# Side-chain substitutions in a minibinder directed at ribosomal protein bS6

The site on small ribosomal subunit protein bS6 from Verrucomicrobiales posed a mixed chemical problem. A helical binder had to cover a β-sheet face on which hydrophobic side chains lay among polar and charged ones, while also accommodating an adjoining loop bearing aromatic rings and exposed backbone.

Target sequence: MSRKYEGLIVLTTKSQEGSMDDLVTAISKDIESEGAKVEKIENMGRKDFAYTPRKINGAHYVTYTISGGPECITKIKAKLALNDSVYMNQFNRVA

Starting 72-residue binder: GPEEFDEATMQEFIEEMQRIVEESDESPEELRRRFRRRIRRILRYVSDEQRGHIDIIAVQFELMLRRRAERQ

Predicted starting complex, target first:
């Protein structure tokens, strides 16, 4: 039975515009390559980090609403870990 | 100090916050105060390297509030 997840993806890049759209699309393809269906993408925009005192001040946040089995989440996270533009990710079941 | 704030601990924190947001009669602002109190406790014990997890949790908490509001 298919489950619904929300993935919060934290992106860092040197260039925001054209490359951000390409990155969002590339991540959608990665998600779908692992057998999940991307149902909704919401670009939350750039947010400053409130708690991280590191070298970067913030990042671009995107949510992906996806459907698939829990086994796909493990594979998707593994693929995102190889993407140098993905700083962090977190998936939570929403249905 | 507390246990290391790793991915498993982060997941448990998120799941508990999600349950509280979904089941509570508290207002969004009361829930934000509750969330800030819990985060303040954790911040005393997390390393600078672990603070990135706190930033993502904060954004996820606001998403939980938005989803709750959309169900109303």
């Amino acid at each position: 039975m298919s489950r619904k997840y929300e993935g919060l993806i934290v992106l860092t890049t040197k260039s925001q515009e054209g490359s951000m759209d390409d990155l969002v699309t590339a991540i959608s393809k990665d998600i779908e390559s692992e057998g999940a269906k991307v149902e909704k993408i919401e670009n939350m925009g750039r947010k400053d980090f409130a708690y991280t005192p590191r070298k970067i001040n913030g990042a671009h946040y995107v949510t992906y609403t996806i459907s698939g089995g829990p086994e796909c989440i493990t594979k998707i996270k593994a693929k995102l870990a190889l993407n140098d533009s993905v700083y962090m990710n977190q998936f939570n079941r929403v249905a | 100090g507390p246990e290391e704030f790793d991915e498993a601990t982060m997941q448990e924190f998120i799941e508990e916050m999600q349950r509280i947001v979904e089941e509570s009669d508290e207002s969004p602002e009361e829930l934000r105060r509750r969330f800030r109190r819990r985060i303040r406790r954790i911040l005393r014990y997390v390393s600078d390297e672990q603070r990135g997890h706190i930033d993502i949790i904060a954004v996820q908490f606001e998403l939980m509030l938005r989803r709750r509001a959309e169900r109303q």

All structures and binding outcomes described here were computed, and none was measured. Each mutant was built from and compared with the incumbent, the best design up to that point. Substitutions always refer to the binder.

## 1. D55S and R67M

In binder helix 3, D55 lay against target F49 and Y51 and hydrogen-bonded to the backbone of loop residues A50, Y51 and T52 and to the T52 side chain. Binder R67 formed a salt bridge with target E6. When D55S and R67M were combined, predicted binding worsened greatly, and the starting design was retained.

No reliable bound arrangement emerged, so new contacts could not be assigned. Serine is short and uncharged, and methionine cannot form a salt bridge, but their effects were not separated.

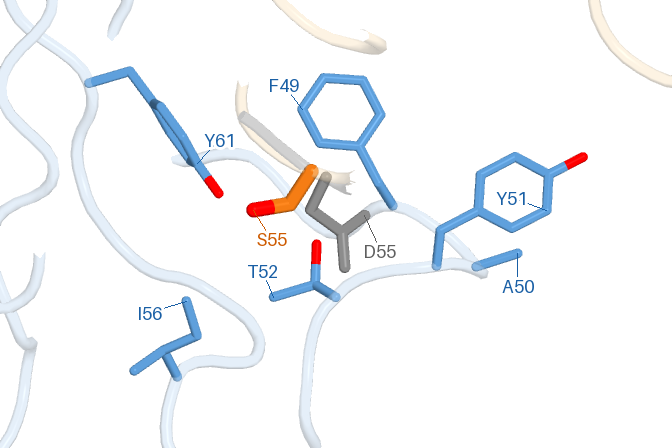
D55S beside target F49, A50, Y51 and T52, with the old side chain gray, the new one orange and target residues blue. These views use one predicted model apiece and draw its polar contacts as dashes; the description keeps to bonds found in a majority of the models.

## 2. R66N

Binder R66, in helix 3, formed a salt bridge with target E42. Engineered into the incumbent, R66N preserved predicted binding and was not adopted.

Asparagine made no lasting contact with the target. Binder R67 took up the bridge to E42, which may have compensated.

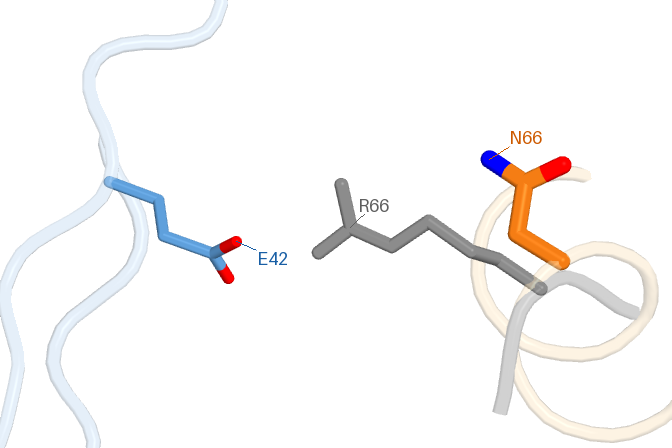
R66N with target E42.

## 3. H53R

Binder H53, in helix 3, rested against target M88. According to the prediction, H53R made the binder better at holding the target, and this mutant became the incumbent.

Arginine kept the M88 contact, presumably through its aliphatic stem, and binder R67 gained a bridge to target E42. That bridge had also appeared in mutant 2 without a net benefit, so the contacts did not clearly explain the improvement.

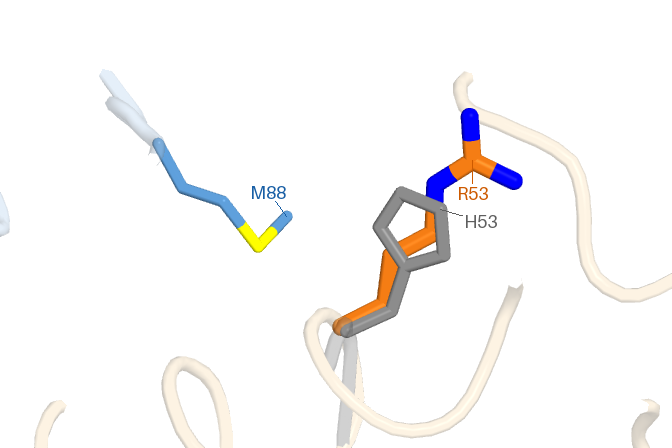
H53R with target M88.

## 4. E7V and D48L

Binder E7, in helix 1, paired with target K77, while binder D48, in helix 3, touched target P53. Together, E7V and D48L appeared to hurt predicted binding, and neither was kept.

Valine had no persistent target partner, whereas leucine still touched P53. Binder Q60 gained contact with target Q90, and binder R67 lost its bridge to E42. Weaker charge pairing was a plausible cause, although neither substitution was tested alone.

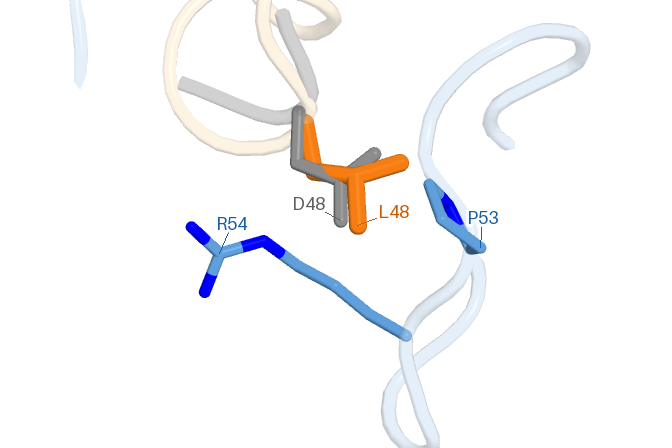
D48L with target P53 and R54.

## 5. M10Q

In the incumbent, M10 of helix 1 lay against target Q90. M10Q improved predicted binding and was carried forward.

The new glutamine hydrogen-bonded to Q90, and binder Q18 gained a hydrogen bond to the backbone of target R93. An amide, able both to donate and to accept, probably suited this polar strand better than methionine did.

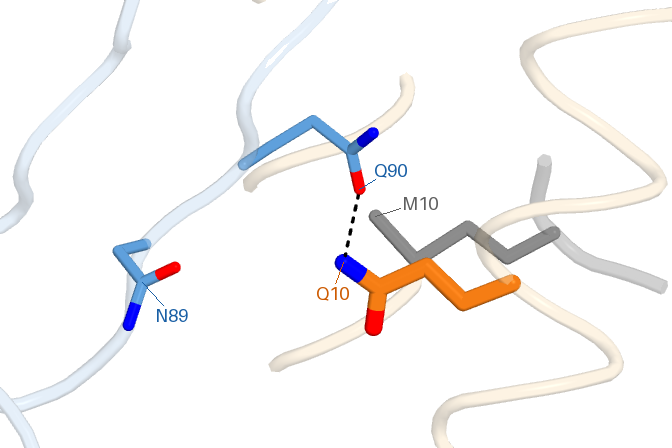
M10Q with target N89 and Q90.

## 6. D55N

D55N replaced the binder carboxylate that engaged the target's F49–T52 loop with an amide of similar size. Predicted binding fell sharply, and the incumbent stood.

Asparagine kept the contacts with target F49 and Y51 and the backbone hydrogen bonds to A50 and Y51, but no longer bonded to T52. Binder R51 also lost contact with target P53. The loop probably presented hydrogen-bond donors that were best satisfied by a charged group whose oxygens can both accept.

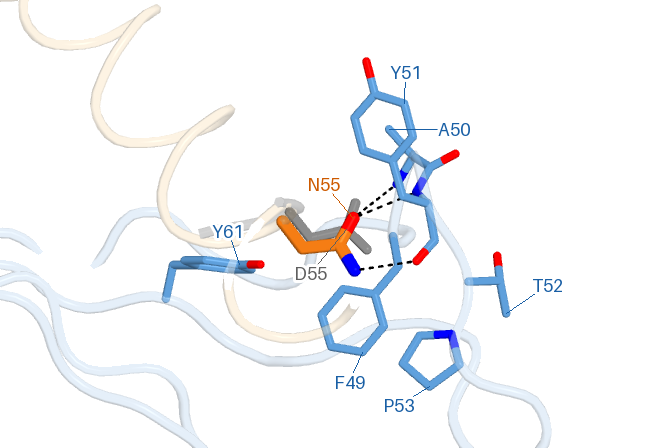
D55N with target F49, A50, Y51, T52 and P53.

## 7. Q60A

Binder Q60, in helix 3, lay against target Q90. Introduced into the incumbent, Q60A tightened predicted binding and was adopted.

Alanine only grazed target L8 and Q90, while binder Q10 gained a hydrogen bond to the backbone of target N89. Removing the longer side chain may have relieved crowding and let helix 1 settle against the strand.

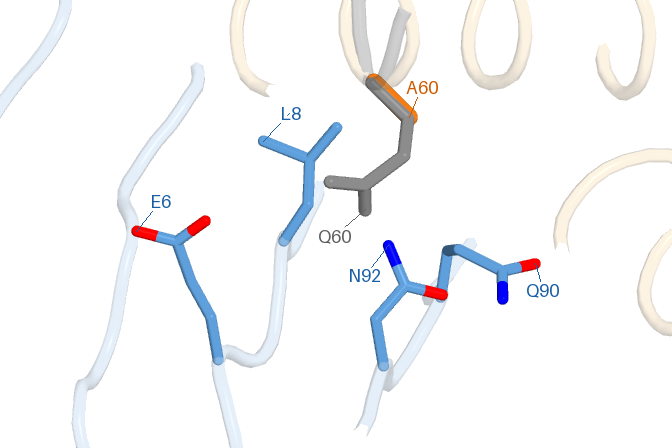
Q60A with target L8, Q90 and N92.

## 8. D55N

D55N was examined in the background containing A60, where the aspartate still bonded to target A50, Y51 and T52. The prediction was that it made the binder much worse at holding the target, and it was discarded.

The bonds to T52 again disappeared. Binder D48 and R51 both lost target P53, and binder Q11 lost a hydrogen bond to the backbone of target F91, suggesting that the disturbance extended beyond the loop.

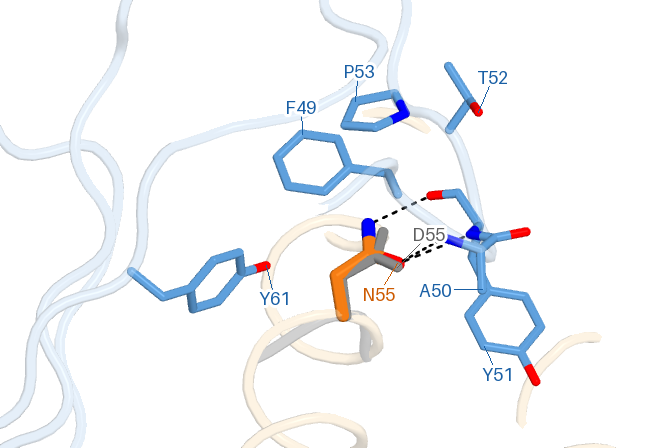
D55N with target A50, Y51, T52 and Y61.

## 9. G52I and D55W

Binder G52, in helix 3, made only glancing contact with target T52, Y87 and M88, one turn from the loop-binding D55. The pair G52I and D55W appeared to damage predicted binding severely and was not kept.

Isoleucine just brushed target P53. Tryptophan spread across target V10, Y51, T52, P53, I56, Y61 and M88 and hydrogen-bonded to Y61, but the bonds to the loop backbone vanished. Binder Q10 and Q11 also lost their bonds to the target backbone. Added hydrophobic contact apparently could not replace the carboxylate, although bulk at position 52 may have contributed.

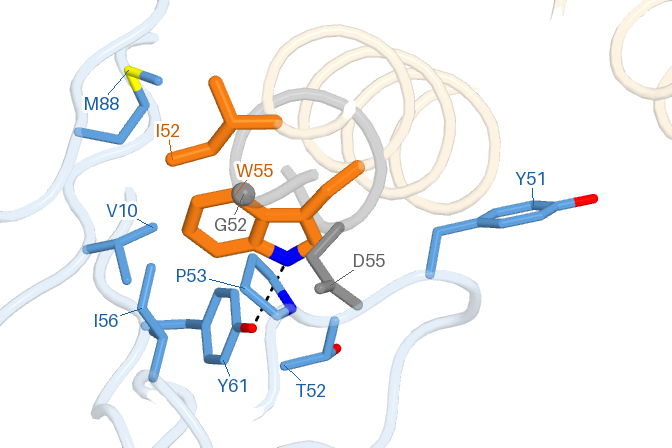
G52I and D55W with target V10, Y51, T52, P53, Y61 and M88.

## 10. I54L and I56V

In helix 3, binder I54 touched target Y51, and binder I56 covered target L8, V10, M88, N89 and Q90. I54L with I56V improved predicted binding, and both entered the incumbent.

Leucine stayed against Y51. Valine kept the hydrophobic partners L8, V10 and M88 but withdrew from polar N89 and Q90, and binder L63 lost contact with target T63. A better fit to the hydrophobic patch was plausible, but neither substitution could be credited individually.

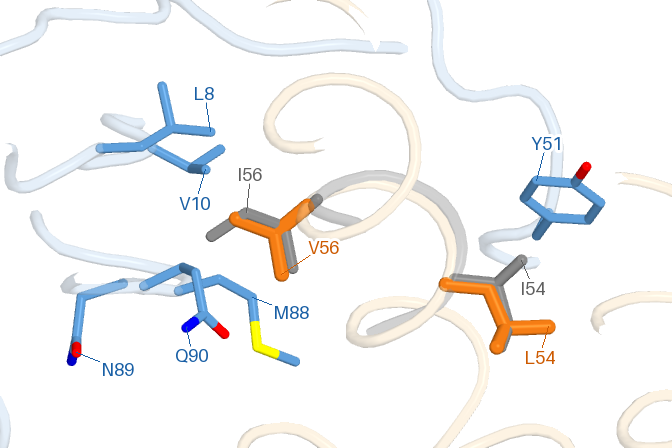
I54L and I56V with target L8, V10, Y51, M88, N89 and Q90.

## 11. V56M

V56M lengthened the binder side chain seated on target L8, V10 and M88. Predicted binding worsened, and valine was retained.

Methionine reached target N89 and Q90, as isoleucine had. Binder Q10 and Q11 lost their bonds to the target backbone, although Q11 found target N92. Binder L63 shifted from target L8 to E6, and binder R67 approached the like-charged target K40. The longer side chain probably displaced neighboring contacts.

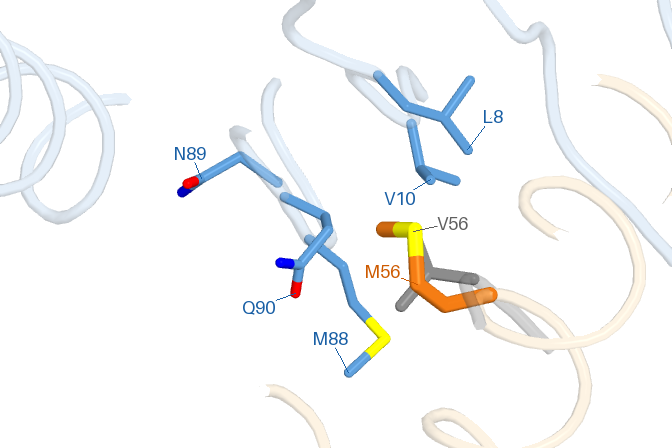
V56M with target L8, V10, M88, N89 and Q90.

## 12. V59I

Binder V59, in helix 3, sat among target L8, M44, K47 and Y61. Placed in the incumbent, V59I left predicted binding essentially intact and was not adopted.

Isoleucine kept the same partners, while binder R67 exchanged its bridge to target E42 for contact with target V94. The site seemed to tolerate an extra carbon without rewarding it.

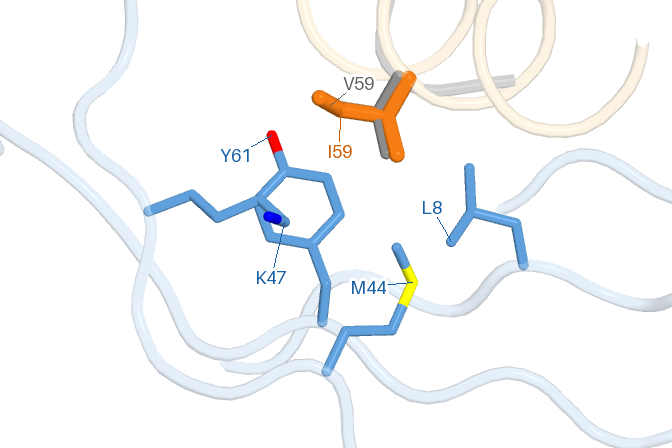
V59I with target L8, M44, K47 and Y61.

## 13. E26L

Binder E26 occupied a loop and had no regular contact with the target. In the prediction, E26L made the binder no better or worse at holding the target, so the incumbent remained.

Leucine likewise found no partner, consistent with a position outside the interface.

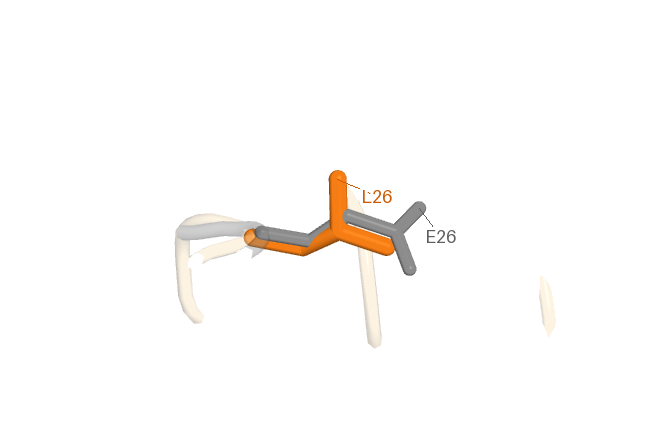
E26L, with no target residue near enough to be drawn.

## 14. V59I and L63K

Binder V59 and L63, a turn apart in helix 3, both touched target L8 and M44. V59I with L63K appeared to hurt predicted binding, and the pair was set aside.

Isoleucine lost M44. Lysine left L8, touched target E6, M44 and T63, and bridged to target E42, which binder R66 and R67 both relinquished. Because V59I alone had been neutral, L63K was the likelier cause. It probably sacrificed hydrophobic cover for a bridge that the arginines already supplied.

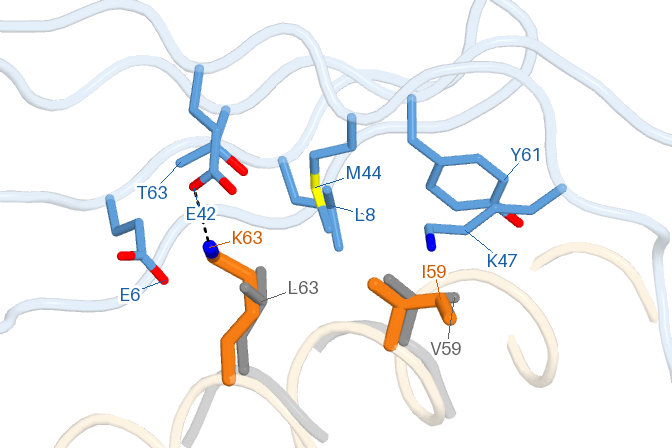
V59I and L63K with target E6, L8, E42, M44 and Y61.

## 15. D55N

D55N was tested in the background containing L54 and V56, with the aspartate still bonded to the target loop. It greatly weakened predicted binding and was not retained.

Asparagine once more failed to bond to target T52, while binder Q11 lost the F91 backbone and binder D48 lost P53. The recurrence across backgrounds supported a specific need for the carboxylate.

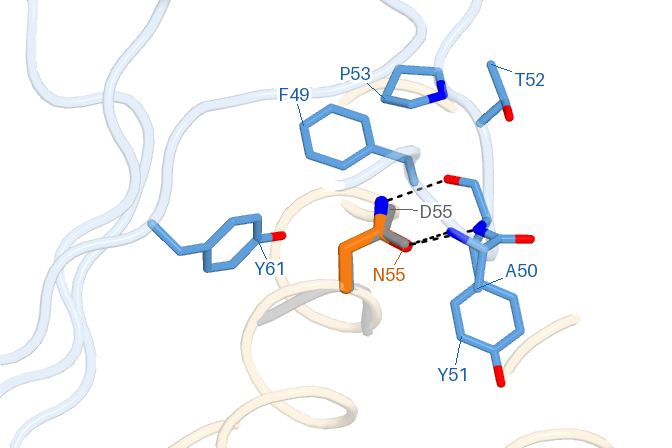
D55N with target F49, A50, Y51, T52 and P53.

## 16. R66E

R66E reversed the charge of the binder residue paired with target E42. Predicted binding held, and the incumbent was unchanged.

Glutamate made no sustained contact with the target. Together with R66N, this suggested that the bridge was dispensable, perhaps because binder R67 could also serve E42.

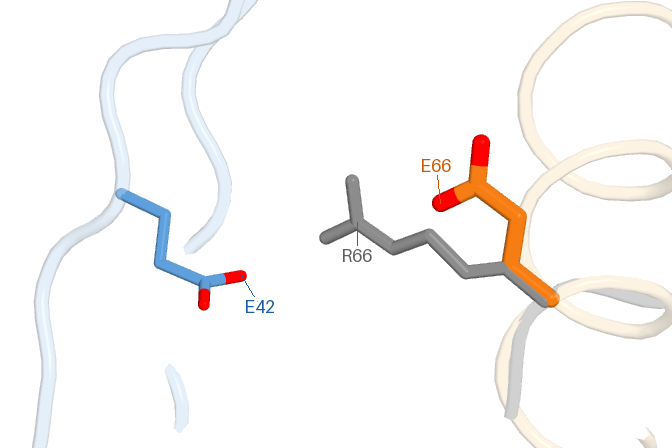
R66E with target E42.

## The final design and the preferences of the site

The best design carried M10Q, H53R, I54L, I56V and Q60A. It was predicted to bind far better than the starting design, and its interface was modelled with confidence.

Final sequence: GPEEFDEATQQEFIEEMQRIVEESDESPEELRRRFRRRIRRILRYVSDEQRGRLDVIAVAFELMLRRRAERQ

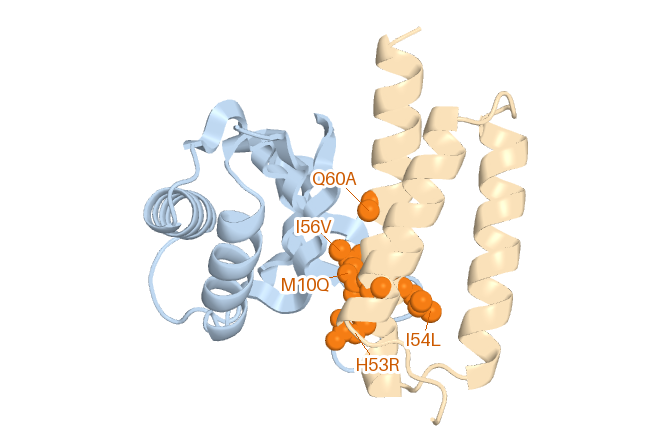
The final complex, with the target pale blue, the binder pale orange and side chains that differ from the start shown as orange spheres.

Above all, the predictions favored aspartate at binder position 55, bonded to the target's A50–T52 backbone and the T52 side chain. Every mutant that replaced it fared much worse, even with asparagine. Around it, binder I39, L43, R51 and L54 enclosed target Y51.

On the sheet, the predictions favored compact aliphatic side chains over target L8, V10 and M44: valine at binder position 56, valine or isoleucine at 59, and leucine at 63. Alanine was preferred to glutamine at 60, and arginine to histidine at 53, beside target M88. The target's N89–R93 strand was served by glutamines at binder positions 10, 11 and 18.

At the periphery, binder E7 and R67 supplied complementary charges, although their individual value was not isolated, while positions 26 and 66 tolerated change. The predictions argued against removing the carboxylate at 55, placing methionine at 56 and, less certainly, introducing lysine at 63.